Engineer: The target is a BrnT family toxin: MKIAGFDWDAGNWPKCAKHGVSKNEIEHALLHDPLIAPDPAHSGHEDRYIVIGRNRQGRPMFIGVTFRVVDGQRLIRPITARYMHAKEVKRYETQRSQTENR

The starting design is a 77-residue minibinder: SVSSLSEEEKNAIKKGWPVLKINKDGSYTIKYFDKKEIIEVTIDSIEDLSILPKNTQTLMEIRIQLHERYREKYLNQ

Predicted starting complex, target first:
């Protein structure tokens, strides 16, 4: 089942966003080569994932997501979103960029 | 190749962060942990993800589908 778009409603917006994070930044980060891993600590009856991406200005973001099916369409649903510290970024970017660019 | 990975890279893959490279020819090169070892495969299409362990298949499907949404939104308009 293909991802058809984003799932936004009063249940997650603006609640998911911390400290000035915008909806457009979250969407940009999710569409521009994100890293993704399972988040089993927060997965209950819904599977949750950690996404590491960057906004248009290149600022790194940590985004928790789940998936929902709405009217037969699979949508990605942001649950939490924040900017990342430099040390945190280095930990994740070392896992991605060095192996992908060889 | 798997042999060129640093210990940090190997540990990350073992912890559930597989590596995905979308090659210029449209194929996908994936490095992932299976049972006791890190495996590298190259596949030609998203349907071939079915050869991967289920958790890895799910993560790679999500990453590829998000990449395709990017292309649709920014490269086809």
């Amino acid at each position: 089942m293909k991802i058809a778009g984003f799932d936004w409603d009063a249940g997650n917006w603006p609640k998911c966003a911390k400290h000035g994070v915008s909806k457009n930044e979250i969407e940009h980060a999710l569409l521009h080569d994100p890293l993704i891993a399972p988040d089993p600590a927060h997965s209950g009856h819904e599977d949750r994932y950690i996404v590491i991406g960057r906004n248009r200005q290149g600022r790194p973001m940590f985004i928790g997501v789940t998936f929902r099916v709405v009217d037969g369409q699979r949508l990605i649903r942001p649950i939490t979103a924040r900017y990342m510290h430099a040390k945190e970024v280095k930990r994740y970017e070392t896992q991605r960029s060095q192996t992908e660019n060889r | 190749s798997v042999s060129s990975l640093s210990e940090e890279e190997k540990n990350a893959i073992k912890k559930g962060w597989p590596v995905l490279k979308i090659n210029k020819d449209g194929s996908y090169t994936i490095k992932y942990f299976d049972k006791k070892e890190i495996i590298e495969v190259t596949i030609d299409s998203i349907e071939d993800l079915s050869i991967l362990p289920k958790n890895t298949q799910t993560l790679m499907e999500i990453r590829i589908q998000l990449h395709e949404r990017y292309r649709e939104k920014y490269l086809n308009q």

Where do they meet?

Analyst: Binder helix 3 supplies most of the contacts, laying L59, I62 and L66 across a hydrophobic surface that includes target I3, I36, Y49 and I76. Binder loop residue W17 sits against target strand residues, including L35, I50 and I52. None of these binders has been made or tested, so structures and outcomes alike are predictions. Each mutant is built on the best binder so far, called the reference, and compared with it.

Engineer: Consider L66F. Does it raise, lower, or preserve predicted binding?

Analyst: It lowers predicted binding sharply. In helix 3, L66 rests against target I3 and I76, while the mutant has no reliable placement on the target. That space probably suits a branched aliphatic chain better than a larger, rigid ring.

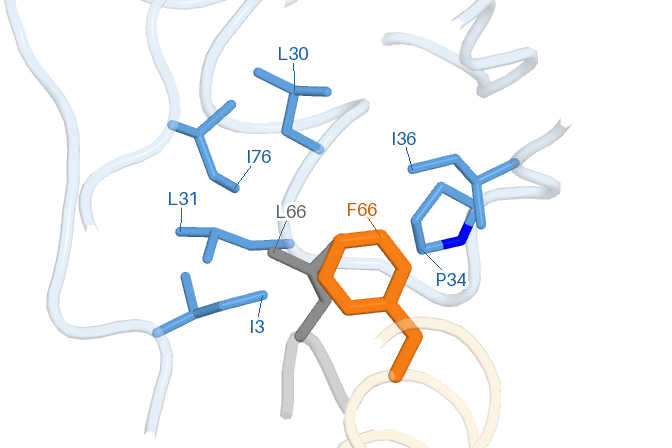
L66F near target I3 and I76, with the old side chain gray, the new one orange and target residues blue. Here and below, any dashes link polar atoms that lie close in one sampled model; only those that persist from model to model count as bonds in the text.

Engineer: Is L59W deleterious to modelled binding?

Analyst: Yes, it is predicted to be severely deleterious. L59, also in helix 3, fits against target I36, A37, P38 and Y49. With tryptophan, no convincing complex forms, which suggests the indole is too bulky.

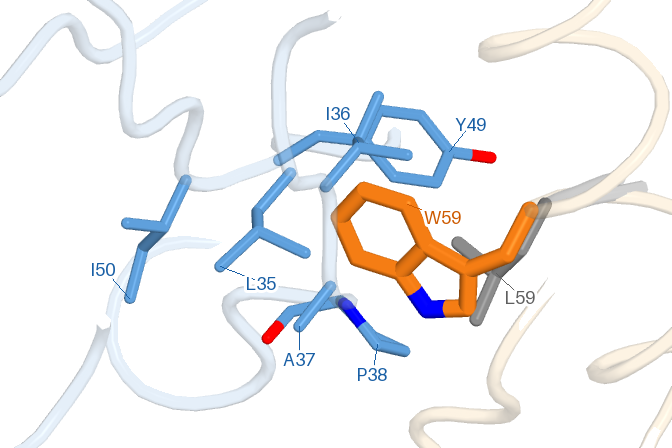
L59W overlaid on the reference pose, beside target I36, A37, P38 and Y49.

Engineer: Does A12T reduce predicted affinity?

Analyst: No, predicted affinity increases, and this becomes the reference. In helix 1, A12 touches target Q95. Threonine keeps that contact and adds a hydrogen bond to it, a plausible source of the gain. Elsewhere, binder K73 gains a salt bridge with target E27, and binder R63 shifts its packing from target I36 to P34.

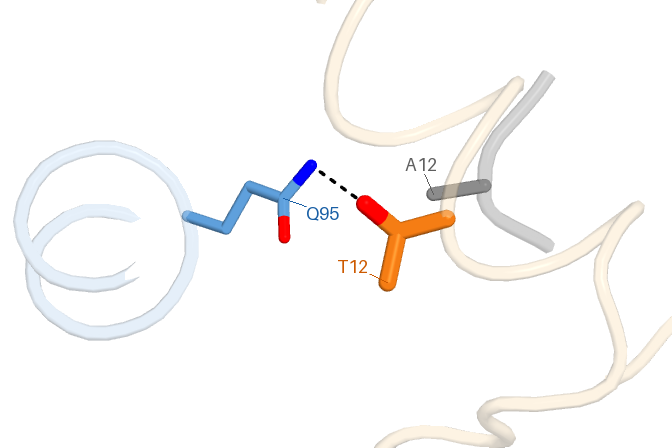
A12T beside target Q95.

Engineer: I'm curious whether W17V/L59E is expected to hold the target more firmly than the reference does.

Analyst: No, far less firmly, by prediction. W17 covers target L35, I36, A37, I50 and I52, and L59 lies on an adjoining hydrophobic patch. The mutant cannot be placed reliably. Shrinking the loop's ring or burying a charge could each be responsible.

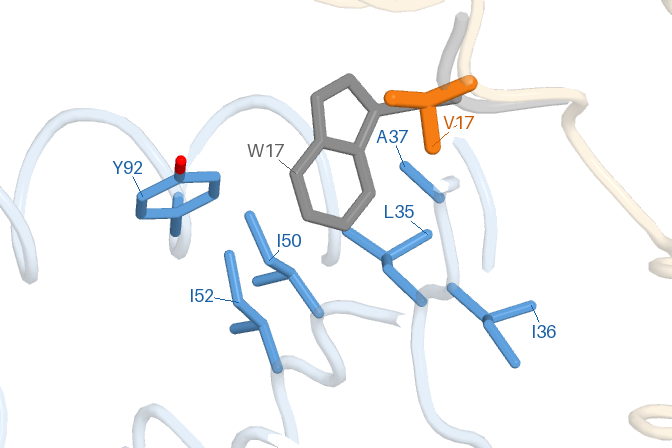
W17V overlaid on the reference pose, near target L35, I50 and I52.

Engineer: How does Y74H change computed affinity?

Analyst: It lowers computed affinity. Late in helix 3, Y74 leans on target L31 and H32, whereas histidine only grazes H32. The smaller, more polar ring probably covers this edge less well.

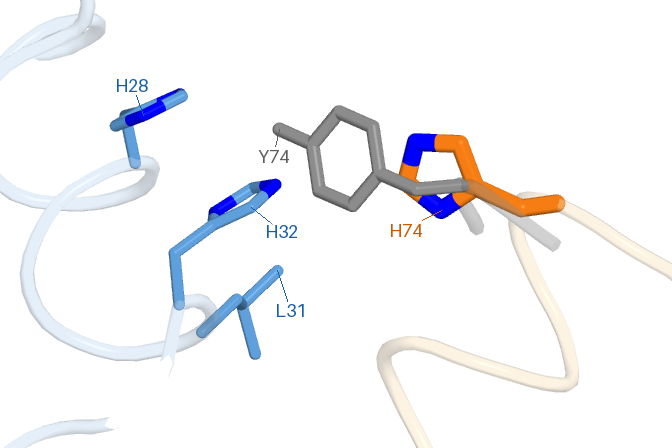
Y74H beside target H28, L31 and H32.

Engineer: Consider E9L/R63F. What happens to predicted binding?

Analyst: Predicted binding falls steeply. E9 in helix 1 touches target Q98. R63 in helix 3 forms a salt bridge with target D33 and a hydrogen bond to the target P34 backbone. Phenylalanine's side chain can make neither bond, and the mutant's placement is uncertain, but this pair alone cannot apportion the loss.

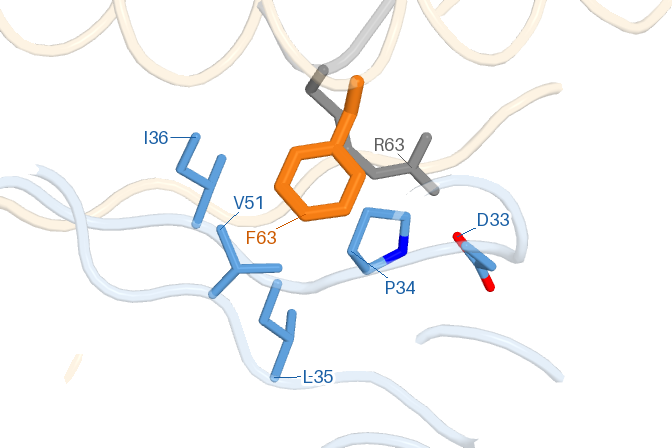
R63F overlaid on the reference pose, near target D33 and P34.

Engineer: Is E9D/E72D deleterious in the predictions?

Analyst: Yes, strongly so. E9 contacts target Q98, and E72 in helix 3 makes a salt bridge with target K2. The mutant finds no dependable pose. Both mutations keep the charge but shorten the side chain, so lost reach at either position may matter.

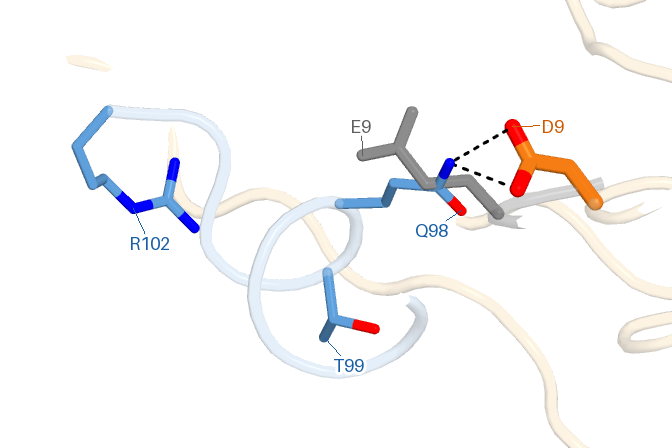
E9D near target Q98, T99 and R102.

Engineer: Does L20Y reduce modelled affinity?

Analyst: Yes, modelled affinity drops greatly. Neither residue at this strand 1 position keeps a steady contact with the target, yet binder W17 loses target I36 and I50. The larger side chain may disturb the binder's own packing and displace the nearby loop.

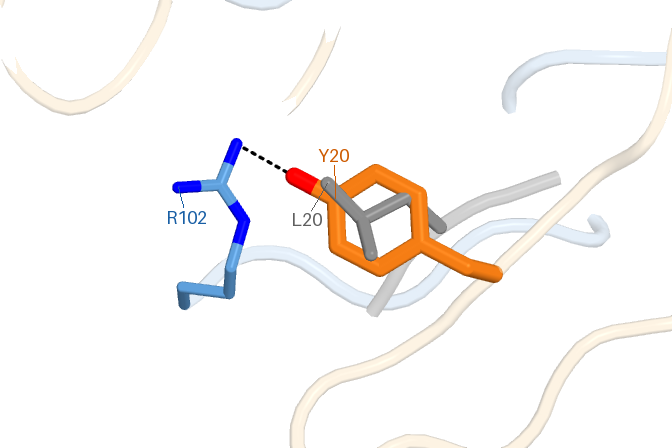
L20Y with target R102.

Engineer: I'd appreciate your insight on whether L20V/R69P is expected to bind more firmly.

Analyst: No, it is expected to bind much less firmly. L20 has no lasting target contact, but R69 in helix 3 touches target A4 and L31 and hydrogen-bonds to the A4 backbone. The mutant has no trustworthy pose. Proline likely disrupts the helix, though valine may contribute.

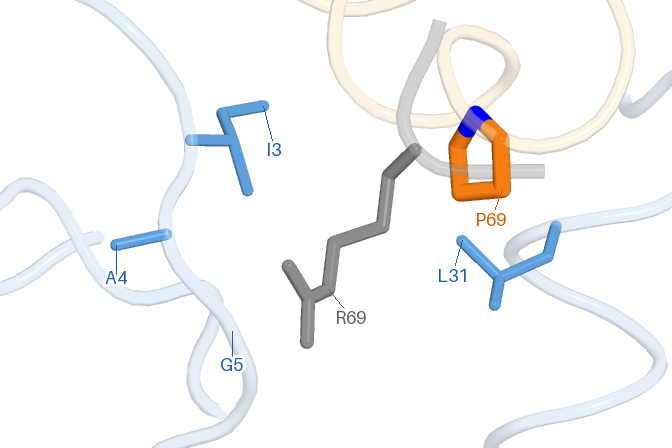
R69P overlaid on the reference pose, near target A4 and L31.

Engineer: How does R63F alone change predicted affinity?

Analyst: It lowers predicted affinity greatly. Arginine's bonds to target D33 and P34 give way to ring packing against target P34, I36, V51 and I76, and the binder shifts. Binder L66 gains target G5, F6 and L31, but L59 loses target A37, and I62 loses target I36 and Y49. Arginine's polar bonds seem to hold the helix in register.

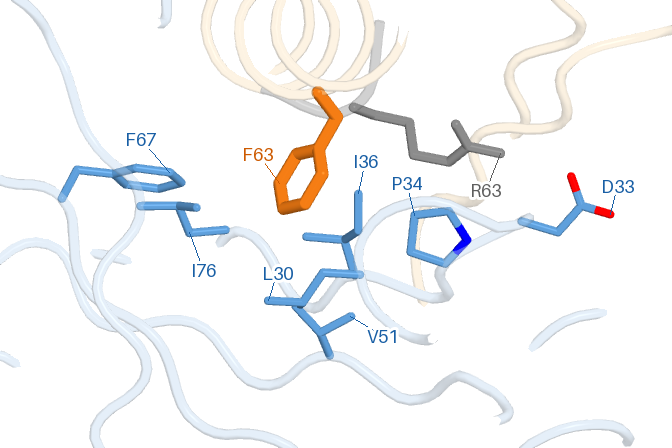
R63F among target D33, P34, I36, V51 and I76.

Engineer: Consider K21Y/I62M. Does computed binding rise, fall, or hold?

Analyst: Computed binding falls a long way. K21 in strand 1 has no regular target partner, while I62 in helix 3 nestles against target I36, Y49 and F67. No clear complex emerges for the mutant. Flexible methionine may fill that space poorly, but the tyrosine's effect cannot be separated.

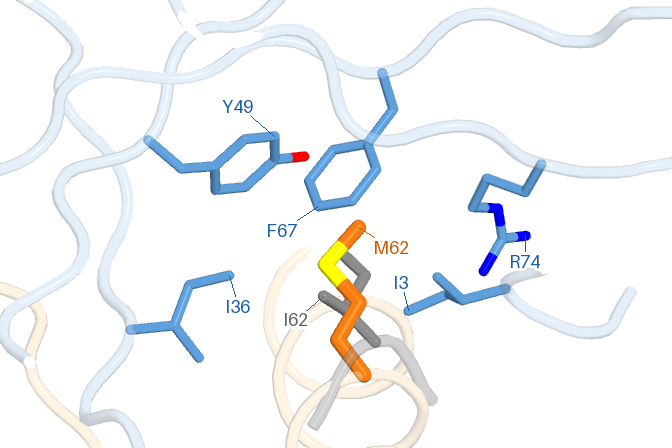
I62M near target I36, Y49 and F67.

Engineer: Is E9N/Q65L deleterious to predicted binding?

Analyst: Yes, the predicted loss is large. E9 touches target Q98, and Q65 in helix 3 hydrogen-bonds to the backbone of target M1 and I3. Leucine's side chain cannot make those bonds, which may explain the mutant's unsettled placement, although E9N could share the blame.

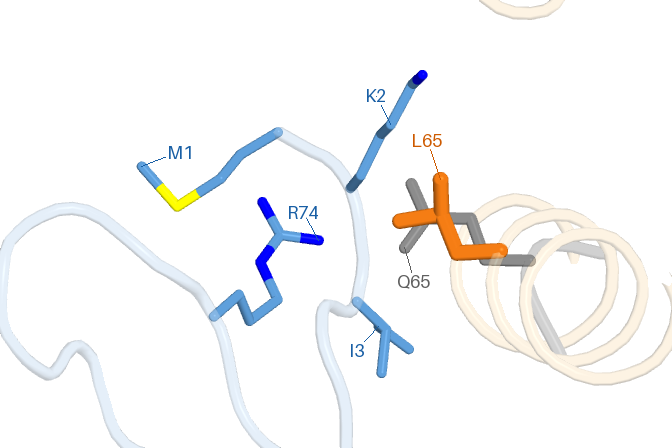
Q65L beside target M1, K2 and I3.

Engineer: Does K15Q/R69L reduce computed affinity?

Analyst: No, computed affinity increases, and both mutations join A12T in the reference. K15 in helix 1 puts a positive charge near target R91, while neutral glutamine makes no consistent contact here. L69 gives up arginine's hydrogen bond to target A4 but packs against target G5, F6 and L31. Relieved repulsion, better hydrophobic packing, or both could account for the gain.

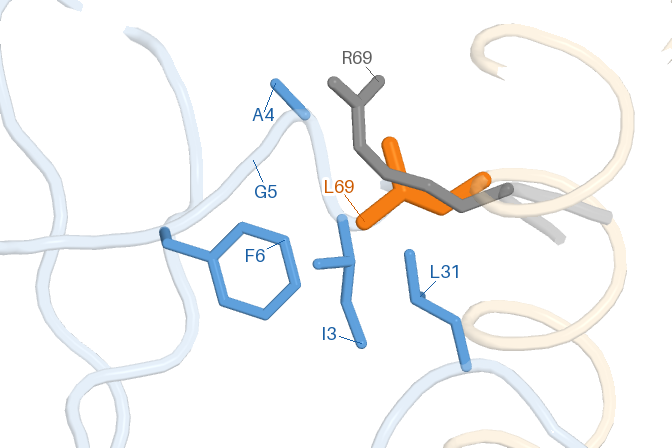
R69L near target A4, G5, F6 and L31.

Engineer: I'm curious whether W17F leaves the target bound more firmly in the predictions.

Analyst: Yes, it is predicted to bind more firmly, and it is carried forward. Phenylalanine keeps the loop's contacts with target L35, I36, A37, I50 and I52 and adds target Y92. The smaller ring may seat more neatly. Tryptophan also reaches Y92 in the starting design, so that contact may be only part of the explanation.

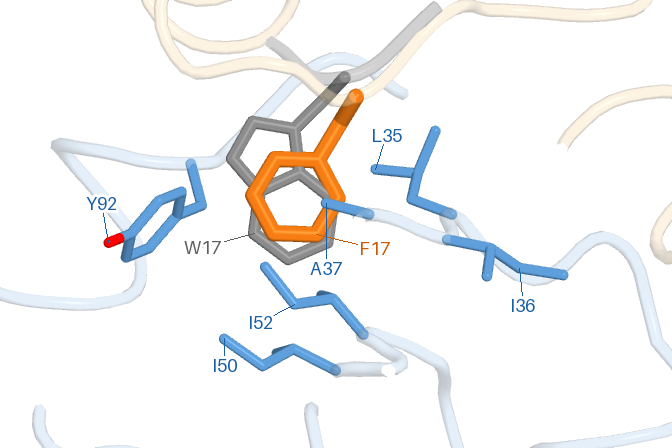
W17F among target L35, I50, I52 and Y92.

Engineer: How does Q15M change modelled affinity?

Analyst: It leaves modelled affinity about unchanged, so Q15 stays. In the current reference, this helix 1 glutamine lies against target Y92, and methionine does likewise. Either uncharged chain appears adequate beside that ring.

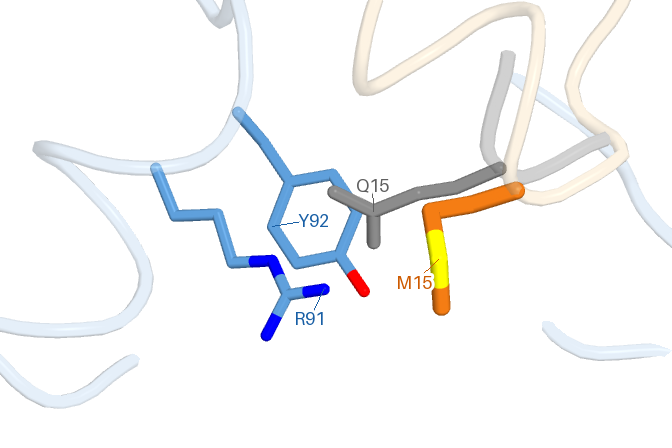
Q15M beside target R91 and Y92.

Engineer: Consider E9Y. Does it raise, lower, or preserve predicted binding?

Analyst: It roughly preserves predicted binding, and E9 stays. Glutamate now only brushes target E93, while tyrosine rests on target T94. This peripheral contact seems to add little.

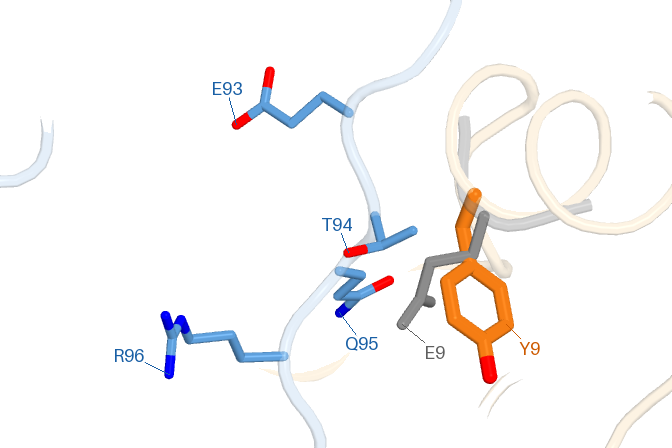
E9Y near target E93 and T94.

Engineer: Is L59M deleterious to computed binding?

Analyst: Yes, computed binding is far weaker. Methionine touches the same target I36, A37, P38 and Y49, so the local contacts don't explain the loss. Elsewhere, binder Q15 loses target Y92 and F17 loses target I50, while R63 gains target I36. Together with L59W, this suggests that leucine's exact shape helps seat the binder.

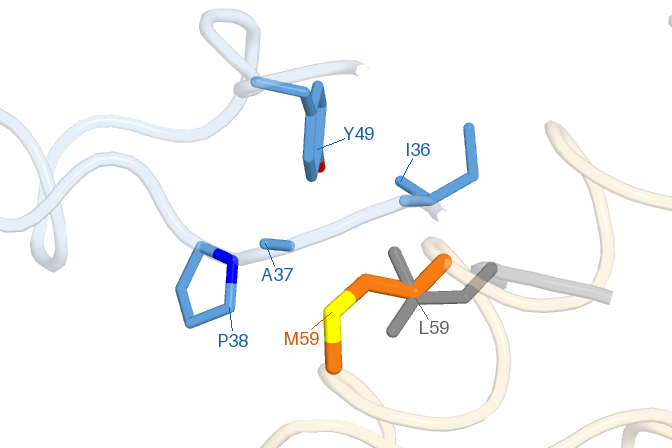
L59M beside target I36, A37, P38 and Y49.

Engineer: Does T12R/Y70F reduce predicted affinity?

Analyst: Yes, predicted affinity decreases sharply. T12 now lightly touches target L35, R91, Y92 and E93, and Y70 in helix 3 lies against target L31 and H32. The mutant lacks a credible pose. Arginine might crowd the site or repel target R91, or the lost hydroxyl might matter.

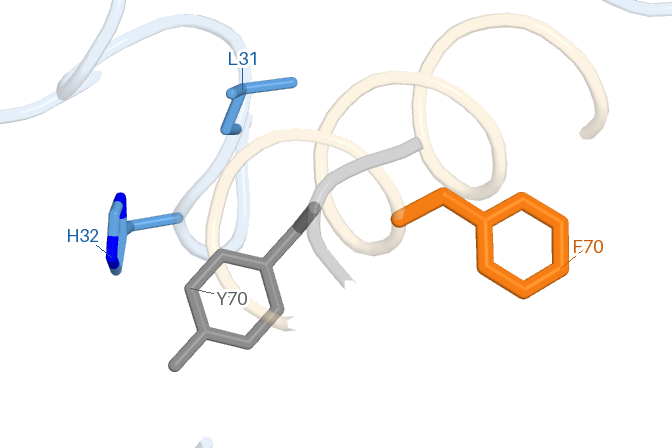
Y70F overlaid on the reference pose, beside target L31 and H32.

Engineer: I'd like to know whether I22D/Q65I is expected to hold the target more firmly.

Analyst: No, the expected hold is far weaker. Isoleucine at 65 still touches target I3 but loses glutamine's packing against target K2 and its hydrogen bond to the target M1 backbone. Binder F17, R63 and L66 lose packing against target I50, D33 and I3 respectively, though T12 gains target L35 and R63 gains target I36. Neither residue at 22 steadily contacts the target, but aspartate could destabilize strand 1, so either mutation may be responsible.

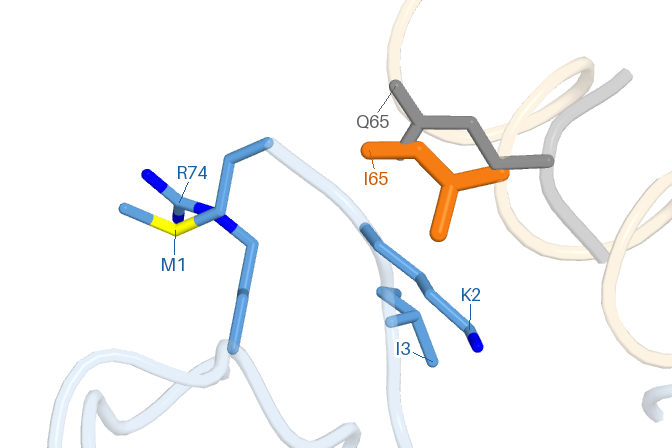
Q65I beside target M1, K2 and I3.

Engineer: Which design ranks highest overall?

Analyst: A12T/K15Q/W17F/R69L, which ranks far above the start and has a confidently predicted interface: SVSSLSEEEKNTIKQGFPVLKINKDGSYTIKYFDKKEIIEVTIDSIEDLSILPKNTQTLMEIRIQLHELYREKYLNQ

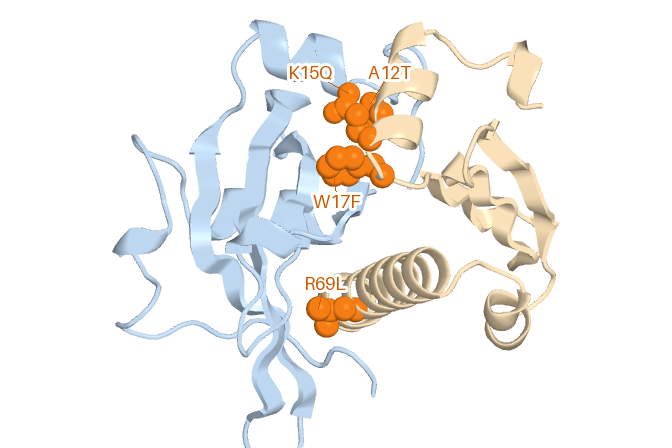
The final complex, with the target pale blue, the binder pale orange and side chains that differ from the start as orange spheres.

Engineer: What does this target want from a binder?

Analyst: The predictions favor a closely fitted hydrophobic face: binder F17 against the target's strands, with branched aliphatic L59, I62 and L66 along helix 3. Beyond them, L69, Y70 and Y74 gather around target L31, with tyrosine preferred to histidine at 74.

They also favor polar anchors beside that face, most clearly R63 for target D33 and P34. The best design keeps Q65 for the target M1 backbone, E72 for target K2 and K73 for target E27. In helix 1, threonine is preferred to alanine at 12, position 9 accepts glutamate or tyrosine, and 15 accepts glutamine or methionine. The benefit of Q15 and L69 appears only as a pair.

The predictions argue against aromatic bulk at 59, 63 or 66, and even methionine at 59. Proline in helix 3 and shortened acidic side chains are suspect, though only from double mutants. They also disfavor tyrosine at 20, where a residue outside the interface appears to support the loop that meets the target.